The starting design is a 63-residue minibinder of three helices, and modelling finds no reliable position for it on its target, an ArsR/SmtB family transcription factor from Pseudomonadota. The target sequence may represent a single domain of that protein. Nothing here rests on measurement; all structures and outcomes are computed.

Target sequence: MENEDAISALGALAQGTRLDTFRLLVRHEPDGLAAGDIVRQLDVPQNTLSAHLGILARAGLVRSARHSRSIIYRVDLDGLRALTLF

Starting design: PIRRLFRSKLAKVVAAVLSELRKREERSGSDSSPETAERLEEFFRSLPPEMRREVLRVMREEA

Backbone model:
């Protein structure tokens, strides 16, 4: 893992809503949450949350999966573990 | 220097995760699945020693 990847991961968690999103998803392991559920629980605009989820996913901190008609987001513990090895 | 900063910041995130799950277990007898607790325990044990120390330090301060 390069230094730029580590800096990017730190940046992903350096914003209040992104940190709140990550912690909320931890609370909902192993089921995860749909984006709409996250929007409702954190009371943030959906377009804002979608951008935050993208940043978290690119950093390897969350992952998504299609479940029926919904996209479900979960904490990516493998990604978090990989970051701890840097 | 960058590794030390990264480790310090990441430990706070990990500590927050573990603290949140611990609080859930303390409040409810009917908590999340045992699979989740086991995965998180394995995750914690897999951390580098310096990361584990920092995580435990942060968790003590939050308690």
């Amino acid at each position: 893992m390069e230094n730029e990847d580590a800096i990017s991961a730190l940046g992903a968690l350096a914003q209040g809503t992104r940190l709140d999103t990550f912690r909320l998803l931890v609370r909902h392991e192993p089921d995860g949450l749909a984006a709409g559920d996250i929007v409702r629980q954190l009371d943030v605009p959906q377009n804002t949350l979608s951008a935050h989820l993208g940043i978290l996913a690119r950093a390897g901190l969350v992952r998504s999966a299609r479940h029926s008609r919904s996209i479900i987001y979960r904490v990516d513990l493998d990604g978090l573990r990989a970051l701890t090895l840097f | 220097p960058i590794r030390r900063l990264f480790r310090s910041k990441l430990a706070k995130v990990v500590a927050a995760v573990l603290s949140e799950l611990r609080k859930r277990e303390e409040r409810s007898g009917s908590d999340s699945s045992p699979e989740t607790a086991e995965r998180l325990e394995e995750f914690f044990r897999s951390l580098p020693p310096e990361m584990r120390r920092e995580v435990l330090r942060v968790m003590r301060e939050e308690a």

In each round a script makes replacements in the parent sequence, meaning the best design up to that point.

## Round 1: L10V, M51K

The L10V and M51K change is predicted to hurt binding and is discarded. It shortens a hydrophobic side chain in helix 1 and puts a charge in helix 3. Neither design has a settled placement, so contacts cannot explain the loss.

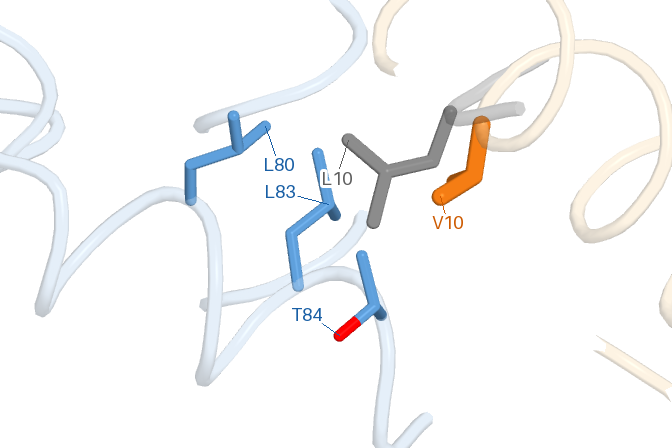
L10V near target Leu80, Leu83 and Thr84, with the old side chain gray, the new one orange and target residues blue. Only one of the repeated predictions is pictured each time, with dashes for its possible hydrogen bonds; the description keeps to bonds found in a majority of the models.

## Round 2: F6K, K9G, S46A, M51Y

Against the parent sequence, the F6K, K9G, S46A and M51Y variant loses on predicted affinity and is dropped. Helix 1 gives up an aromatic ring and acquires a flexible glycine, helix 2 loses a hydroxyl, and helix 3 gains bulk. Docking remains uncertain, leaving the cause open.

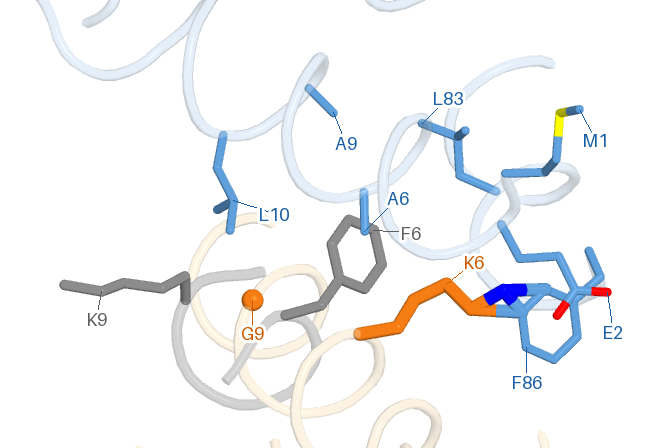
F6K and K9G with target residues including Ala6, Leu10, Leu83 and Phe86.

## Round 3: V13E, E20D, R24S, L47F

The V13E, E20D, R24S and L47F variant is expected to associate less readily than the parent sequence, which stays in place. Helix 1 becomes more acidic, and the loop after helix 2 gains a ring. There is no dependable interface from which to assign the loss.

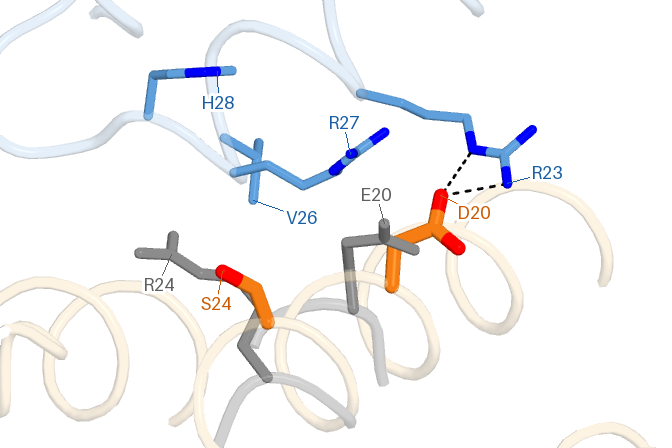
R24S and E20D with target Arg23, Val26, Arg27 and His28.

## Round 4: T36V

With T36V, modelled binding holds about steady, and the replacement is not kept. A methyl group takes the place of a hydroxyl in helix 2, with little change in shape. The binder still lacks a defined site.

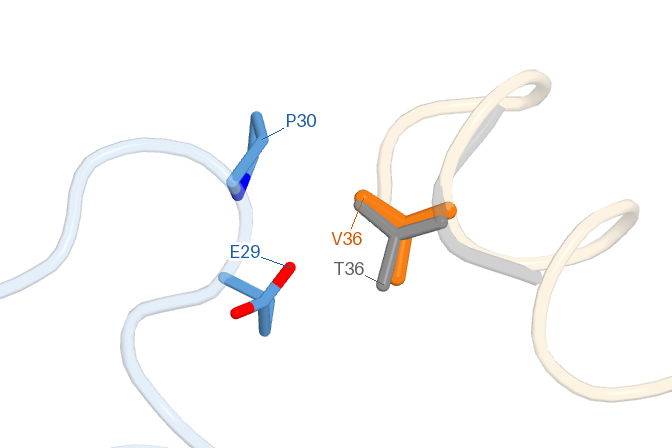
T36V with target Glu29 and Pro30.

## Round 5: R24T

The R24T change is predicted to be roughly neutral for binding. A long, positive side chain in helix 1 becomes short and uncharged, but neither has an identifiable partner on the target. The starting design remains the parent sequence.

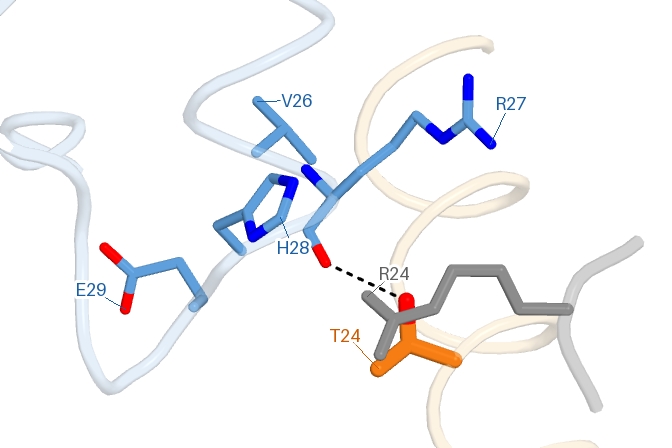
R24T with target Val26, Arg27, His28 and Glu29.

## Round 6: E20D, S32K, F43L, S46G

Against the parent sequence, the E20D, S32K, F43L and S46G variant wins on predicted affinity by a wide margin, and all four replacements are carried forward. The binder now adopts a well-defined position. Its Asp20, in helix 1, forms salt bridges with target Arg23 and Arg27, while its Leu43, in helix 2, rests against target Leu80, Arg81 and Thr84. Binder Lys32, in a loop, grazes target Pro30, and binder Gly46 grazes target Leu85.

An acid suits the arginine patch, and leucine may fit the target helix better than a rigid ring. No replacement is isolated, however, and E20D also appears in the unsuccessful round 3 variant.

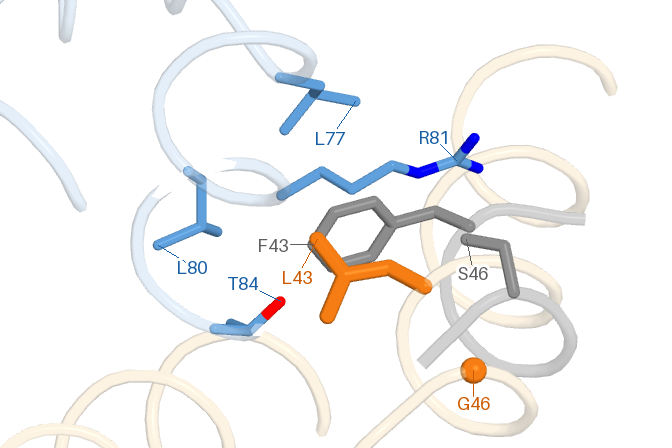
F43L and S46G with target Leu77, Leu80, Arg81 and Thr84.

## Round 7: R24T

The R24T variant is expected to associate less readily than the new parent sequence and is set aside. Binder Arg24 lies along target Arg27 and hydrogen bonds to the backbone of target Arg27 and Glu29. Threonine only brushes that arginine and is probably too short to make those bonds. Binder Ile2 also loses contact with target Ile7. A replacement that is neutral in round 5 thus carries a cost once the side chain has partners.

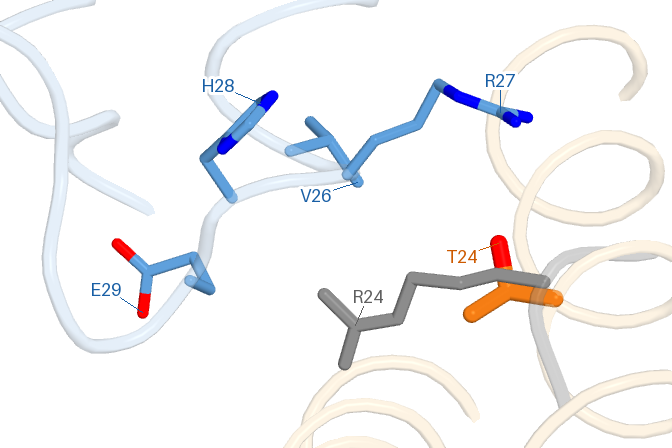
R24T beside the target segment from Val26 to Glu29.

## Round 8: V13I, E35R

With V13I and E35R, modelled binding drops, and neither is retained. Binder position 13, in helix 1, shifts from target Leu19 to target Leu13, while position 35, in helix 2, has no persistent contact in either form. Binder Val17, Leu21 and Arg39 gain contacts, but the Asp20 salt bridge to target Arg27, the Thr36 hydrogen bond to target Glu29 and the Lys9 contact with target Leu10 disappear. The binder may be settling at a less favorable angle.

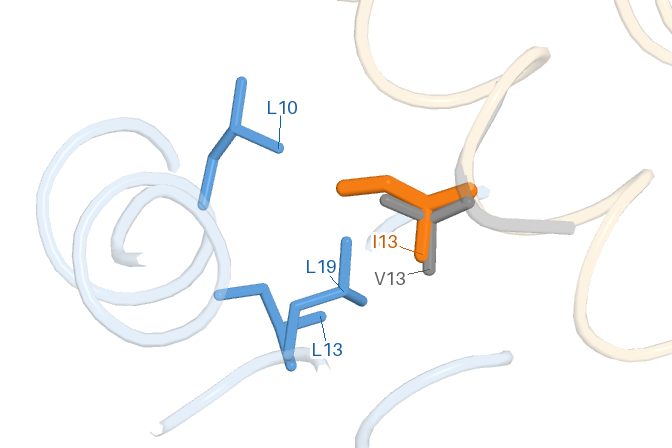
V13I with target Leu10, Leu13 and Leu19.

## Round 9: R3I, A16T, D20E, S33L

The R3I, A16T, D20E and S33L change is predicted to hurt binding severely and is rejected. In the parent sequence, Arg3 meets target Phe86, Ala16 sits against target Arg23, Asp20 pairs with target Arg23 and Arg27, and Ser33 skims target Glu29 and Pro30. The variant has no reliable placement. Since D20E preserves charge, added length or bulk at the arginine patch is a plausible cause, though the other replacements may contribute.

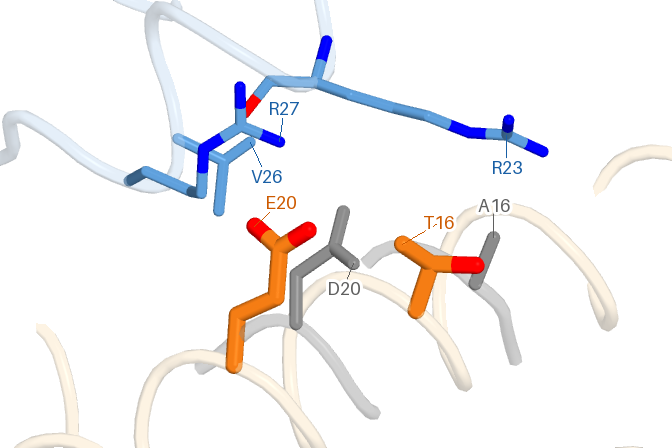
D20E and A16T with target Arg23, Val26 and Arg27.

## Round 10: A16E, S33D

Against the parent sequence, the A16E and S33D variant loses heavily on predicted affinity and is discarded. A glutamate beside target Arg23 might seem attractive, yet the defined binding position is lost. The space occupied by binder Ala16 may admit only a small residue, or binder Asp33, at the start of helix 2, may repel target Glu29.

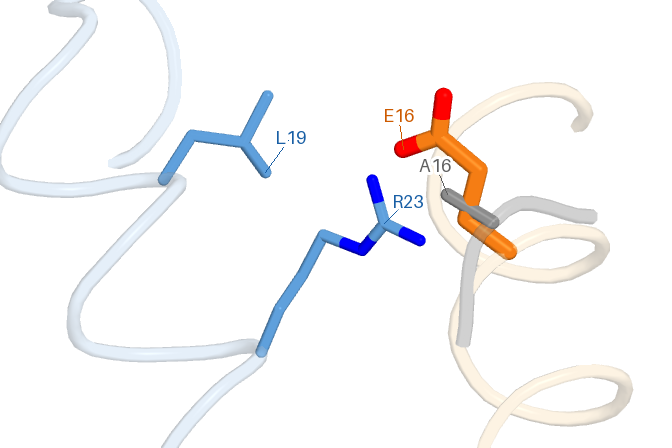
A16E with target Leu19 and Arg23.

## Round 11: I2P

The I2P variant is expected to associate more readily than the parent sequence and takes its place. Binder Ile2, in the N-terminal loop, lies against target Ile7, whereas proline makes no lasting contact. The contacts therefore do not explain the gain; proline may help by stiffening the entry into helix 1.

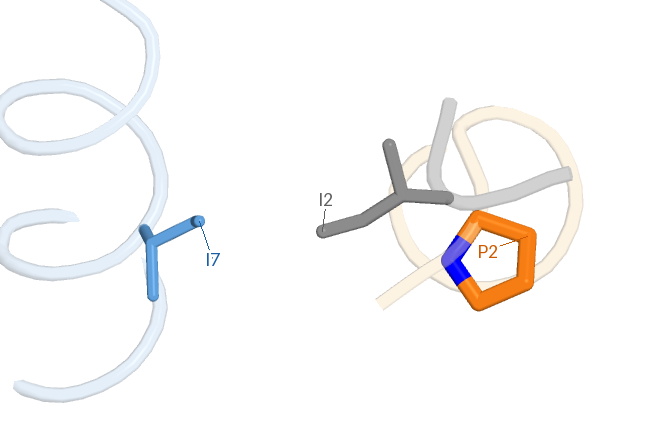
I2P with target Ile7.

## Round 12: T36V, E38R

With T36V and E38R, both in helix 2, modelled binding rises, and the pair is carried forward. Binder Thr36 hydrogen bonds to target Glu29, whereas valine makes only glancing contact with target Glu29 and Pro30. Binder position 38 has no regular partner before or after.

Elsewhere, binder Val17 gains target Leu80, and binder Asp20 and Leu21 gain target Val26. In exchange, binder Val13 loosens from target Leu19, binder Leu40 leaves target Leu77, and binder Arg39 loses its salt bridge to target Asp78. This rearrangement may underlie the gain. T36V alone is neutral in round 4, but that poorly docked background cannot show which replacement matters here.

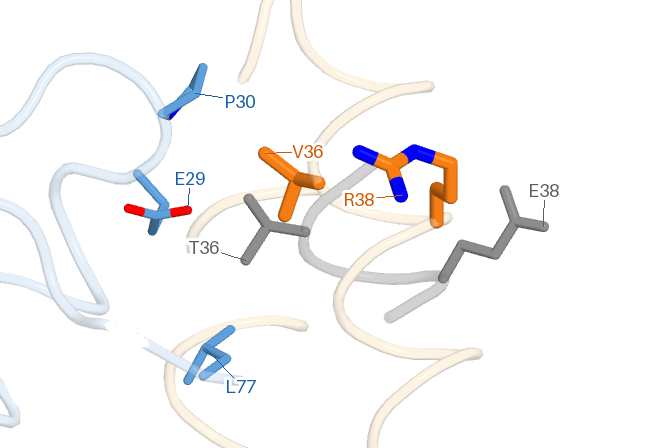
T36V and E38R with target Glu29, Pro30 and Leu77.

## Round 13: F6H, R24K, E35Q, R39H

The F6H, R24K, E35Q and R39H change is predicted to hurt binding greatly and is dropped. The variant no longer docks dependably, and every altered position belongs to the interface. Binder Phe6 nestles among target Ala6, Leu10, Leu83 and Phe86, a nonpolar patch likely to disfavor histidine. Binder Arg24 engages the backbone of target Glu29 and the carboxylate of target Asp31, which lysine may be unable to do at once. Binder Glu35 rests on target Pro30, and binder Arg39 pairs with target Glu29 and contacts target Leu77. Their separate contributions are unresolved.

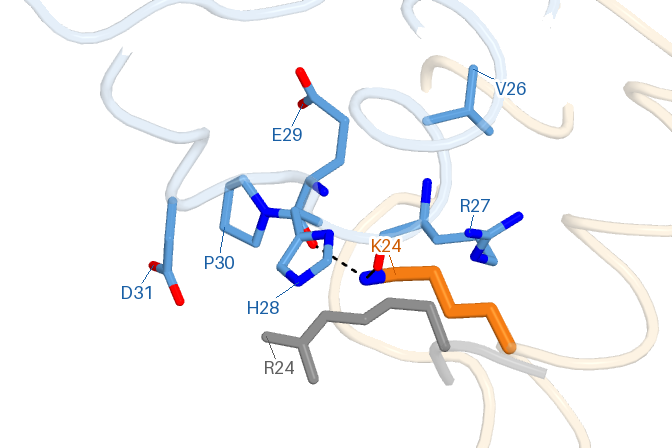
R24K with the target segment from Val26 to Asp31.

## Round 14: V13M, A16L, R24N, K32E

Against the parent sequence, the V13M, A16L, R24N and K32E variant loses substantially on predicted affinity and is not kept. It nevertheless stays docked. Binder Met13 reaches target Leu10, Leu13 and Ala14, where valine only skims target Leu13 and Leu19. Binder Leu16 keeps the contact with target Arg23, and binder Asn24 hydrogen bonds to the backbone of target Val26, Arg27 and Glu29.

However, the salt bridges from binder Arg24 and Lys32 to target Asp31 are gone, and the new Glu32 makes no sustained contact. Lost charge pairing at this acidic loop plausibly outweighs the added packing.

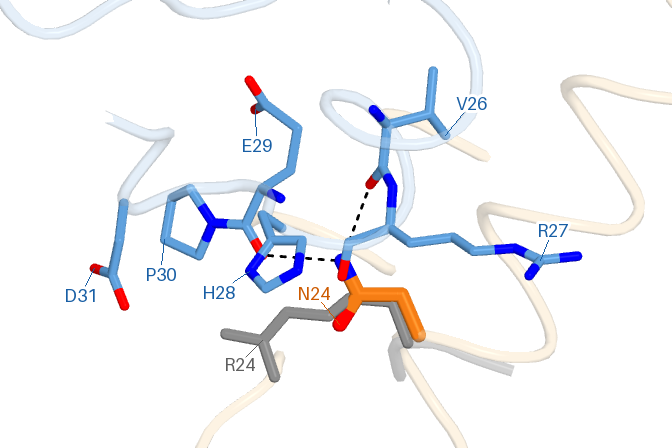
R24N with target Val26, Arg27, His28, Glu29, Pro30 and Asp31.

## Round 15: L10V, M51K

The L10V and M51K variant is expected to associate far less readily than the parent sequence and is rejected, as the same pair is in round 1. Binder Leu10 fits against target Leu10, Leu83 and Thr84, while binder Met51 just reaches target Thr84. The variant finds no settled position. Valine could leave a gap in the hydrophobic patch, or lysine could be poorly tolerated in helix 3.

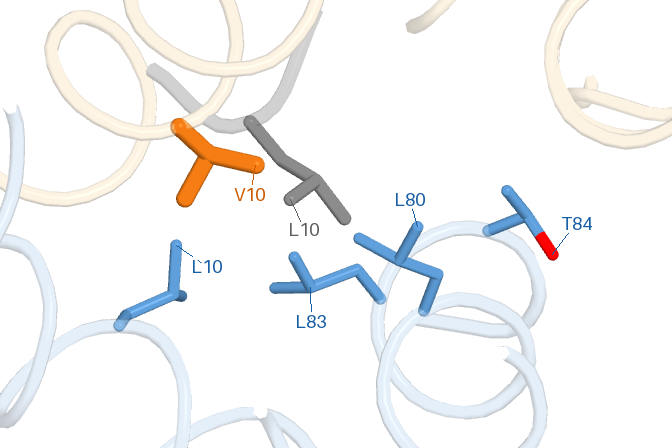
L10V with target Leu10, Leu80, Leu83 and Thr84.

## Round 16: M51K

With M51K alone, modelled binding drops sharply, and the parent sequence stands. Docking again becomes unreliable, so this replacement suffices for a loss like that of round 15, and the effect of L10V remains unknown. The faint contact of binder Met51 with target Thr84 hardly explains it. Methionine may instead support the packing of the binder's own helices, where a charge would be costly.

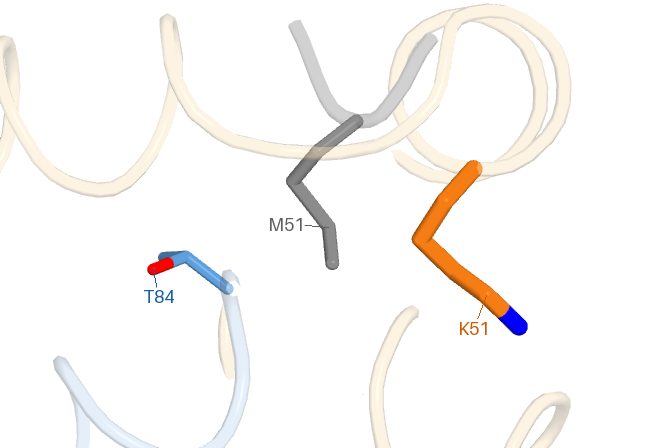
M51K with target Thr84.

## Round 17: K9E, L43V

The K9E and L43V change is predicted to hurt binding severely and is discarded. Binder Lys9, in helix 1, has only marginal contact with target Leu10, whereas binder Leu43 sits against target Leu80 and Arg81. The variant has no well-defined placement. Valine is shorter and less suited to helices, and may fail to fill that site, although the charge reversal could also contribute.

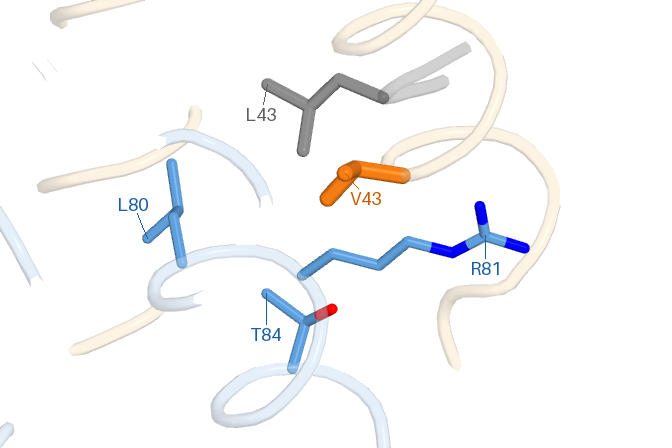
L43V with target Leu80, Arg81 and Thr84.

## The resulting design and the target's preferences

The best design overall is the round 12 variant, which carries I2P, E20D, S32K, T36V, E38R, F43L and S46G. It is predicted to bind far better than the starting design, through a confidently modelled interface.

Final sequence: PPRRLFRSKLAKVVAAVLSDLRKREERSGSDKSPEVARRLEELFRGLPPEMRREVLRVMREEA

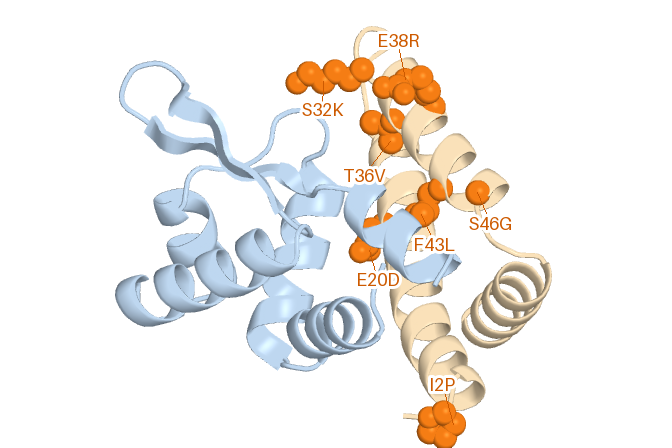
The whole final complex, with the target pale blue, the binder pale orange and side chains that differ from the start as orange spheres.

The predictions favor a binder that lays nonpolar side chains across the target's helices. Binder Phe6 and Leu10 cover the patch around target Leu10 and Leu83, and binder Val17 and Leu21 together cover target Phe22, Val26, Leu77 and Leu80. Binder Leu43, Leu47 and Pro48 follow the target helix from Leu80 to Leu85. Leucine at binder position 43 accompanies better outcomes than phenylalanine or valine, though always in combined replacements.

They also favor complementary charges beside this surface: a short acid at binder position 20 for target Arg23, and arginine at 24 and lysine at 32 for target Asp31. Binder Arg24, which also reaches the target backbone, has the most direct support, from a single replacement. Binder Arg39 pairs with target Glu29, although it lies close to the like charges of target Arg63 and Arg74. Proline at binder position 2 and methionine at 51 are favored despite little direct contact.

The clearest choices to avoid in the docked binder are lysine at position 51 and threonine at 24. On the weaker evidence of combined replacements, the predictions also disfavor a polar residue at 6, larger residues at 13 and 16, and acids at 32 or 33 facing the target's acidic loop.